# Substitutions in a minibinder against a Deinococcus cupin

A tryptophan, followed along its strand by a glutamine and a histidine, marked one side of the site on this cupin domain-containing protein from Deinococcus. Elsewhere, the site took in a loop rich in aliphatic residues. The binder was a helical miniprotein of 66 residues.

Target sequence: MSIKTELSPVHLLELAAQASELPWQHVASHGADHRVRLSVTHGAGVWHHHPNTSETFVVLEGTLHLEFEAGPAVTLKAGDLLCVPQGVVHRSRSEERCVSLSVETLAPEVVLEPHLETHLEDNI

Starting binder: DLEKEVSKFIFSPRNQKQADKFLEKAKKGEFTEIDFKMLLFVVSQAENYDDKSFAKVSRLMKKVLN

Predicted structure:
């Protein structure tokens, strides 16, 4: 008898609809060298970069604004995709509830950029 | 108990250092809304990310906001 393989889809929008508190996230899939993270957010994230991975955003519902330290903001609507390269300082923002995916390495590192959150150098 | 719950997550050394700085601010009663966002984001990147543990950390961080 051969080894039987059974695969089941992840119903991303059904999972996202169950988010009761924001921000909410769930690691929806693990590949051999990447993971897919599902997020439900409202408001602004933090300024940061990832020294060890790119981060590909895919918007499923709503509108996501990706803001960059060095460059114009990019607006993603449902169905849009953007890869943020390794090392690029950014943050996300949404005026209303937004459902998105992030595709990234299995163990992403984060470098926070707290100086971009304030106009004073009182924290890192 | 915030420190206890955050210690359950596995971070890279860089992410661990960042989390520790925010936990020290929480111990000192100096934990702001931006600190909340930054620590929660670091926790969201953990190798052993777990939905229930993440939600618990979020609730505990709200209790220490000043």
């Amino acid at each position: 008898m051969s080894i039987k393989t059974e695969l089941s889809p992840v119903h991303l929008l059904e999972l996202a609809a169950q988010a009761s508190e924001l921000p909410w996230q769930h690691v929806a899939s693990h590949g051999a060298d990447h993971r897919v993270r599902l997020s439900v957010t409202h408001g602004a994230g933090v300024w940061h970069h990832h020294p060890n991975t790119s981060e590909t955003f895919v918007v499923l519902e709503g509108t996501l604004h990706l803001e960059f330290e060095a460059g114009p903001a990019v607006t993603l609507k449902a169905g849009d995709l953007l890869c943020v390269p390794q090392g690029v300082v950014h943050r996300s923002r949404s005026e209303e509830r937004c459902v998105s995916l992030s595709v990234e390495t299995l163990a992403p590192e984060v470098v926070l950029e707290p100086h971009l959150e304030t106009h004073l150098e009182d924290n890192i | 108990d915030l420190e206890k719950e955050v210690s359950k997550f596995i971070f890279s050394p860089r992410n661990q250092k960042q989390a520790d700085k925010f936990l020290e601010k929480a111990k000192k009663g100096e934990f702001t809304e931006i600190d909340f966002k930054m620590l929660l984001f670091v926790v969201s990147q953990a190798e052993n990310y777990d939905d229930k543990s993440f939600a618990k950390v979020s609730r505990l961080m709200k209790k220490v906001l000043n």

Nothing was measured at the bench: the structures were predicted, and every outcome was judged from those predictions. Each mutant was built on the current lead and compared with it, beginning with the starting binder.

## 1. L40I

The L40I mutant was predicted to bind about as tightly as the current lead. In the binder's third helix, L40 only grazed target P23, and isoleucine made no lasting contact, so there was probably little to lose. Leucine stayed.

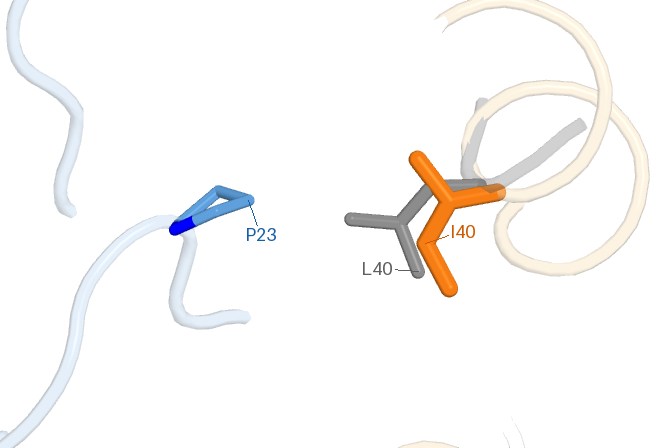
L40I near target P23, with the old side chain in gray, the new one in orange and target residues in blue. Only one of the repeated predictions is pictured each time, with dashes for its possible hydrogen bonds; the description keeps to bonds found in a majority of the models.

## 2. S12R, L40F and R59N

Together, S12R, L40F and R59N weakened predicted binding sharply. Binder loop residue S12 had rested against target E109, which arginine hardly reached despite its complementary charge. Neither F40 nor N59 engaged the target, and binder N15 lost its hydrogen bond to the target's P108 backbone. Crowding at position 12 was a plausible cause, though not isolated here. The mutant was dropped.

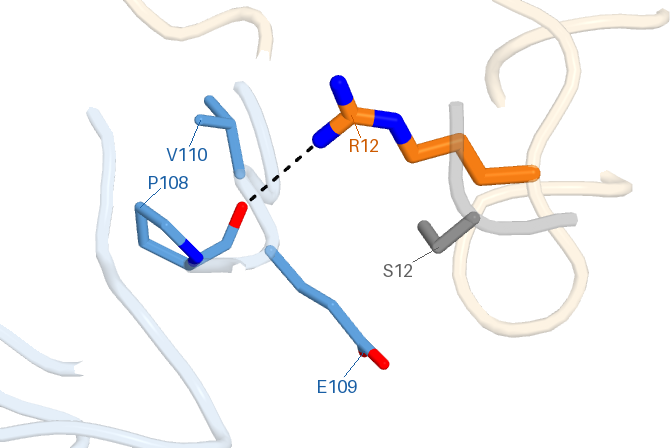
S12R beside target P108, E109 and V110.

## 3. F41L

The binder bearing F41L was expected to hold the target about as well as the current lead. In helix 3, F41 lay against target V46, H48 and V110. Leucine gave up V46, while binder V42 picked up V110. The patch apparently did not require an aromatic ring, but the lead was unchanged.

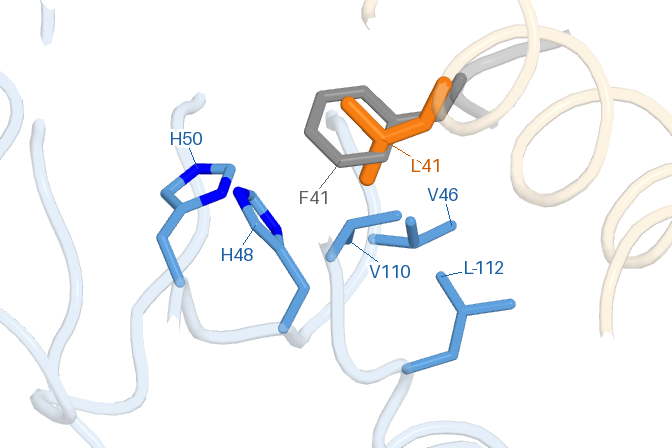
F41L among target V46, H48, H50, V110 and L112.

## 4. E47S

With E47S, the modelled interaction was essentially unaffected. Serine in this binder loop touched target A107 just as glutamate had, suggesting that the charge contributed little. The substitution was not kept.

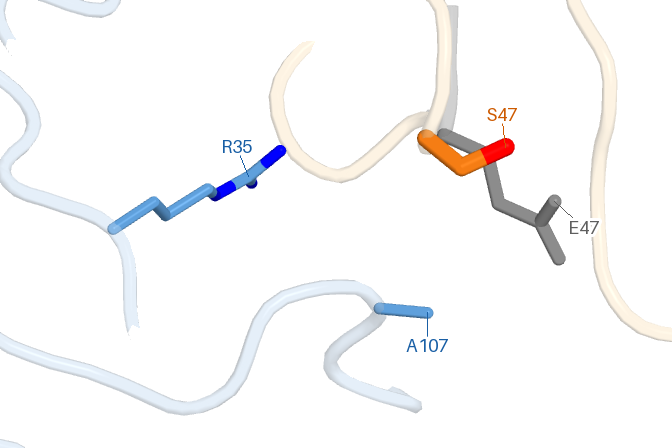
E47S with target R35 and A107.

## 5. N15D, Q18K and F54M

Combining N15D, Q18K and F54M gave a much poorer predicted binder. In binder helix 2, N15 had hydrogen-bonded to the backbone of target P108 and V110, and Q18 to that of V110 and L112. Aspartate, which lacks the amide's donor group, lost those bonds, and lysine kept only the bond to V110. In helix 4, M54 lost phenylalanine's light contact with target P23 and Q25. Any of these could have mattered, and all were discarded.

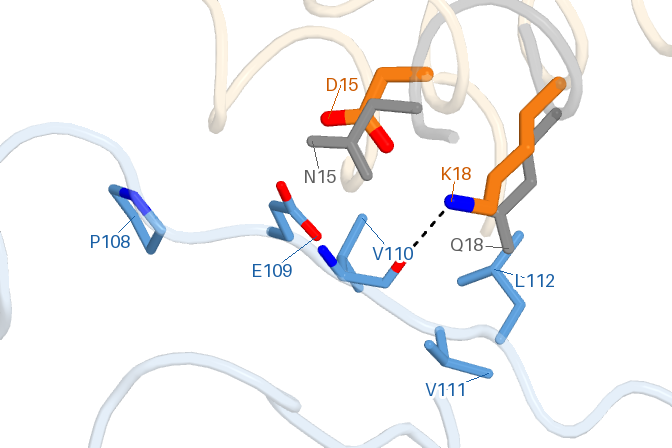
Q18K and N15D along target P108, E109, V110, V111 and L112.

## 6. Q18M, M38L and E47L

The Q18M, M38L and E47L mutant was predicted to bind less tightly than the current lead. Binder M18 lay against target V110 and L112 without glutamine's hydrogen bonds, and L38 in helix 3 no longer reached target P114. L47 traded contact with target A107 for a backbone hydrogen bond to R35. The added hydrophobicity apparently did not repay these losses, and the set was left behind.

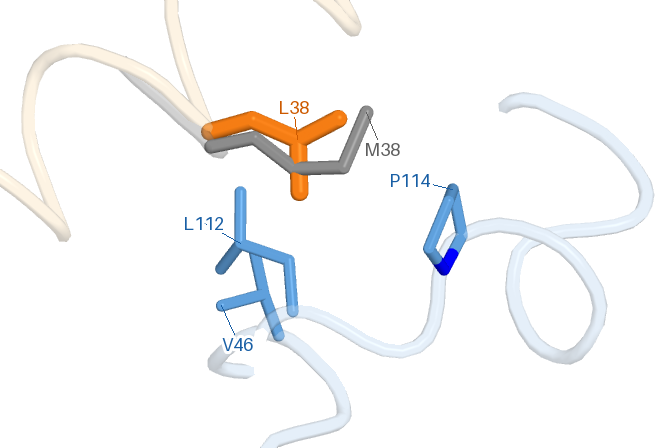
M38L against target V46, L112 and P114.

## 7. Y49F

Next came Y49F, which improved predicted binding. The binder's loop tyrosine had lain against target Q25 and V27, hydrogen-bonding to the Q25 backbone. Phenylalanine gave up that bond but extended its contact to target H26, while binder S44 also lost a bond to Q25. Perhaps the ring settled better along the strand without a hydroxyl to satisfy. This became the current lead.

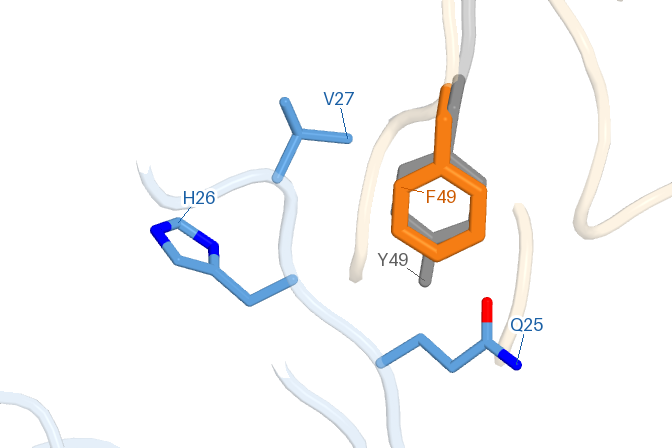
Y49F beside target Q25, H26 and V27.

## 8. K37N

The binder bearing K37N was expected to stick about as well as the current lead. From helix 3, lysine had hydrogen-bonded to the target's A44 backbone and touched V46 and I124, whereas asparagine merely brushed V46. A salt bridge appeared between binder R59 and target E21, possibly offsetting the loss. Lysine was retained.

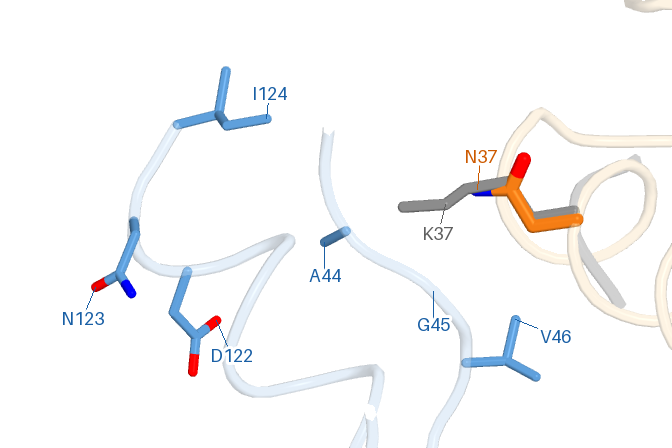
K37N near target A44, G45, V46, D122, N123 and I124.

## 9. F41V, D50S and D51A

With F41V, D50S and D51A, the modelled interaction was more favourable. Binder V41 touched target H48 and L112, a smaller footprint than phenylalanine's, and S50 skimmed target Q25 and H26. At the start of helix 4, D51 had hydrogen-bonded to target H26. Alanine bonded to it through its own backbone and also met target W24, as did binder F54.

A small, uncharged residue may have let the helix sit closer to the strand, although no substitution could be credited alone. All three entered the current lead.

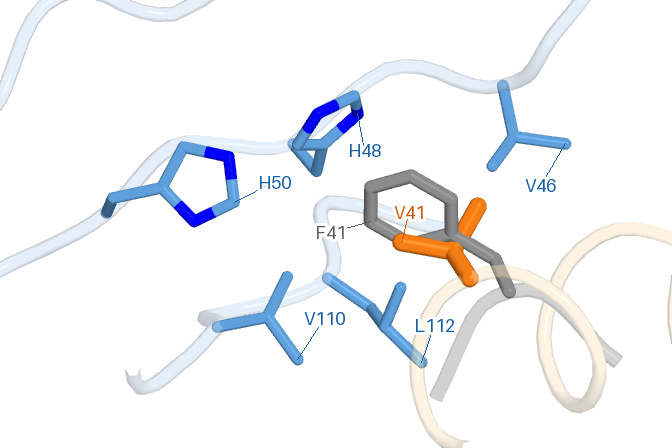
F41V among target V46, H48, H50, V110 and L112.

## 10. E33S

E33S left the binder likely on par with the current lead in predicted affinity. Glutamate in helix 3 had no stable partner. Serine touched target I124, and nearby binder residues picked up target D122, N123 and I124. Contacts with the very end of the chain seemed to count for little, and the change was not adopted.

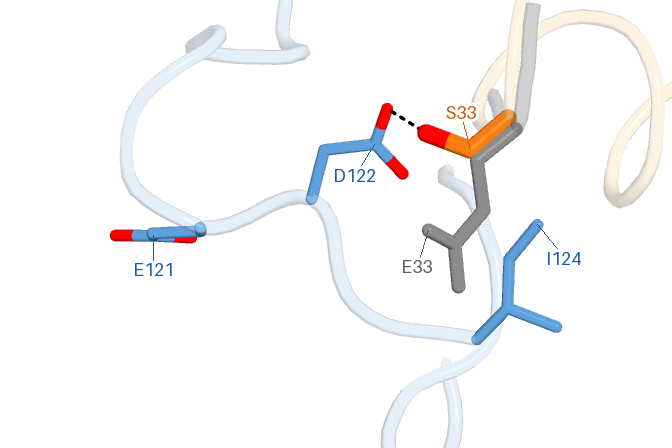
E33S near target E121, D122 and I124.

## 11. K25H, S50Y and A51I

The K25H, S50Y and A51I mutant was predicted to bind far less tightly. Binder position 25, in helix 2, stayed clear of the target. Y50 reached target V27 and H30, but I51 lost all of alanine's contacts with target W24 and H26, and binder F49 also left H26. Bulk at 50 or 51 probably displaced this end of the binder. The lead stood.

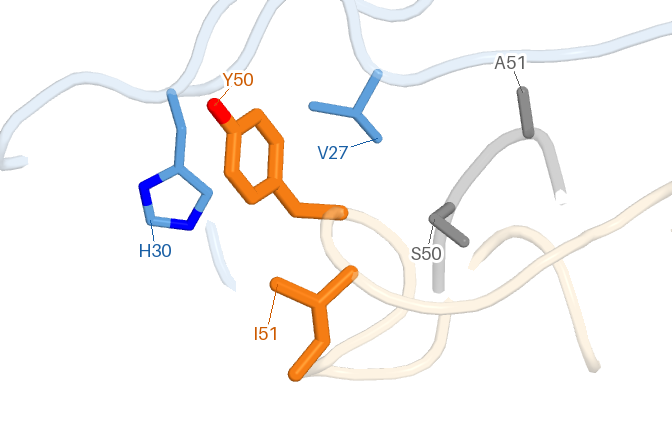
S50Y and A51I with target V27 and H30, the old binder laid onto the new pose.

## 12. N15M

On its own, N15M worsened predicted binding. Methionine touched target E109 and V110 but could not replace asparagine's hydrogen bonds to the P108 and V110 backbone. Binder Q18 also lost its bond to target L112. This stretch of backbone seemed to need a polar partner, and N15 stayed.

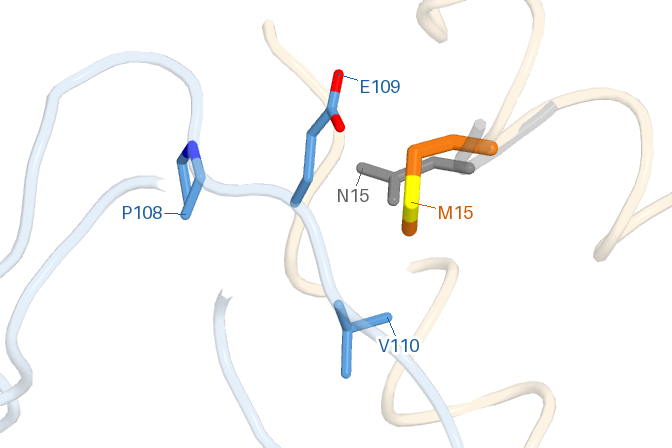
N15M against target P108, E109 and V110.

## 13. E47F

The binder bearing E47F was expected to stick much less well than the current lead. Like leucine earlier, phenylalanine left target A107 and made a backbone hydrogen bond to R35. Binder S12, R14 and N15 lost contacts with target E109, V111 and P108, respectively. Since serine had been tolerated, a bulky hydrophobe here probably shifted the binder on that loop. It was rejected.

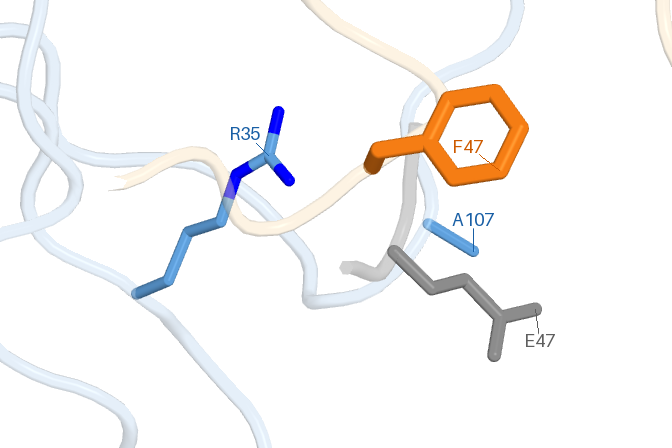
E47F with target R35 and A107.

## 14. F54Q

With F54Q, the modelled interaction was strongly disfavoured. In binder helix 4, the ring had covered target P23, W24 and Q25. Glutamine added hydrogen bonds to the P23 and Q25 backbone, but binder N15 and Q18 lost theirs to target P108 and V110. Nonpolar packing here apparently helped seat the whole binder, and F54 was kept.

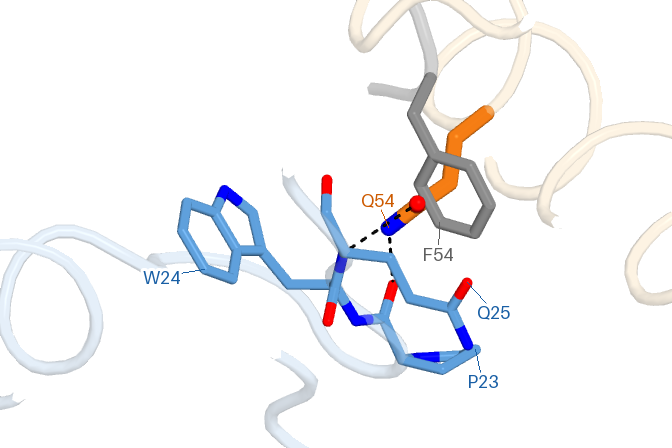
F54Q over target P23, W24 and Q25.

## 15. S12Y

S12Y gave a far poorer predicted binder. Tyrosine lost serine's contact with target E109, and binder N15 no longer bonded to the target's P108 and V110 backbone. As with arginine, a large side chain seemed to unsettle the neighbouring contacts, and this time the substitution stood alone. Serine remained.

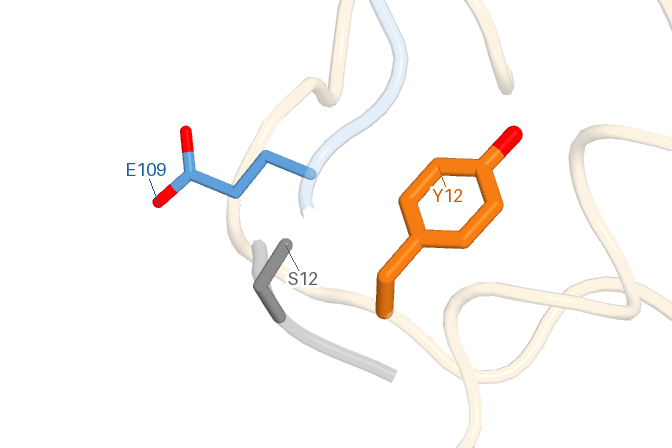
S12Y near target E109.

## 16. F49I

The F49I mutant was predicted to bind about as tightly as the current lead. Phenylalanine had touched target Q25, H26, V27 and R37, while isoleucine only skimmed Q25, V27 and R35. New hydrogen bonds from binder S44 and A51 to target Q25 may have compensated. The ring appeared dispensable, but it stayed in the lead.

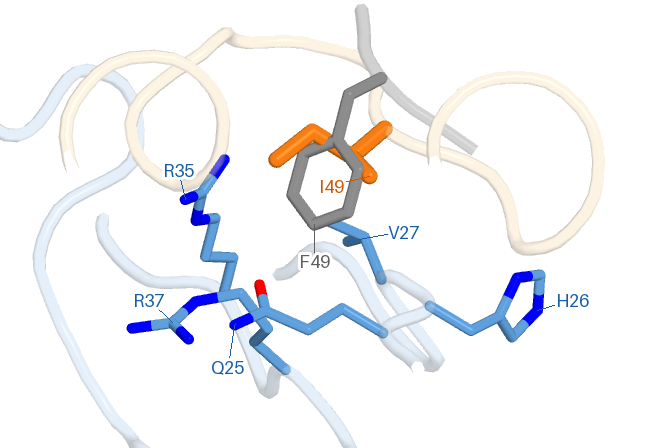
F49I with target Q25, H26, V27, R35 and R37.

## 17. Q45G

Then came Q45G, which strengthened predicted binding. At the end of binder helix 3, glutamine had leaned on target P108 and V110, whereas glycine lightly approached R35, A107 and P108. Binder N15, V41 and N48 gained contact with target E109, V110 and H30, respectively, though binder Q18 let go of L112 and S12 loosened from E109. Removing the side chain may have allowed a closer fit, but the contacts alone did not settle this. The mutant became the current lead.

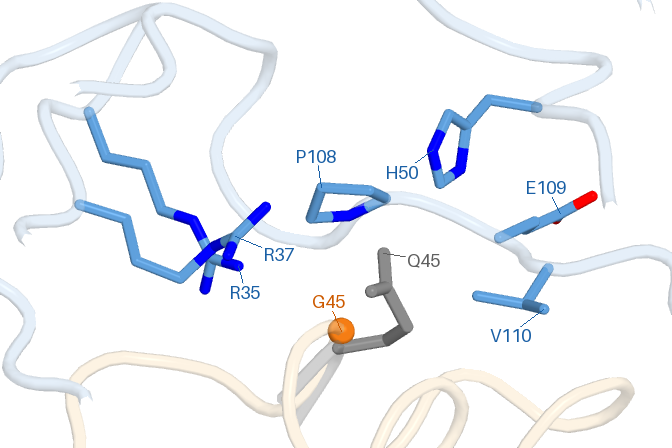
Q45G among target R35, R37, H50, P108, E109 and V110.

## 18. S12L, N15D and S44T

Together, S12L, N15D and S44T made the binder much worse in prediction, and the complex could not be modelled reliably. In the lead, binder S12 grazed target E109, N15 bonded to the P108 and V110 backbone, and S44 in helix 3 engaged target R35 and R37. The result fitted the earlier setbacks at 12 and 15, but no new contacts could be read to assign a cause. The mutant was dropped.

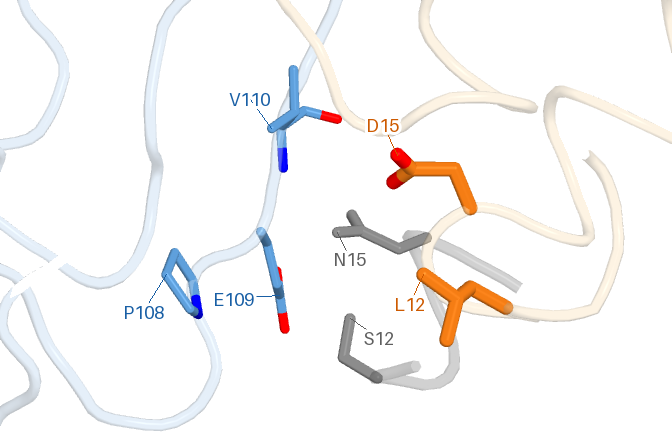
N15D and S12L by target P108, E109 and V110.

## What this target wants from a binder

The best design was mutant 17, carrying F41V, Q45G, Y49F, D50S and D51A. It was predicted to bind far better than the starting binder, with a confidently modelled interface.

Final binder: DLEKEVSKFIFSPRNQKQADKFLEKAKKGEFTEIDFKMLLVVVSGAENFSAKSFAKVSRLMKKVLN

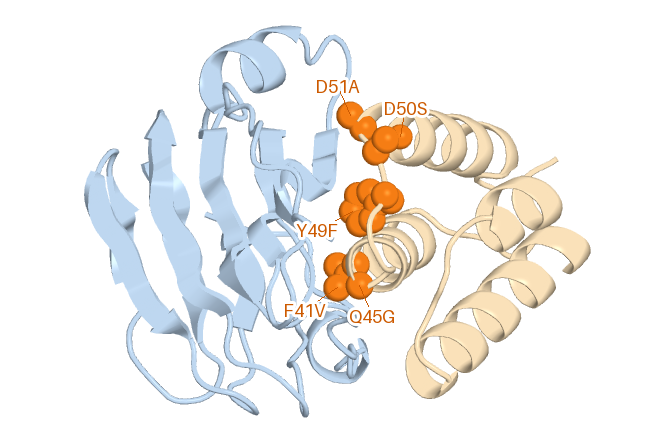
The whole final complex, with the target in pale blue, the binder in pale orange and side chains that differ from the start as orange spheres.

Along the target's P108 to L112 loop, the predictions favoured backbone hydrogen bonds from binder asparagine at 15, a small neighbour at 12 and, less certainly, glutamine at 18. Binder R14 paired with target E109, and F22, M38 and V41 covered the nonpolar surface around target V46, V110 and L112. Of these four, only position 41 was varied alone, and it needed no ring.

At the target's P23 to V27 stretch, the predictions favoured binder phenylalanine at 54 and a nonpolar residue at 49. Small residues at 50 and 51 also fared well, though only tested alongside other changes. Between the two regions, glycine was preferred to glutamine at binder position 45.

The predictions argued against bulk at binder position 12, a large hydrophobe at 47, loss of the amide at 15, a polar replacement at 54, and probably large side chains at 50 and 51.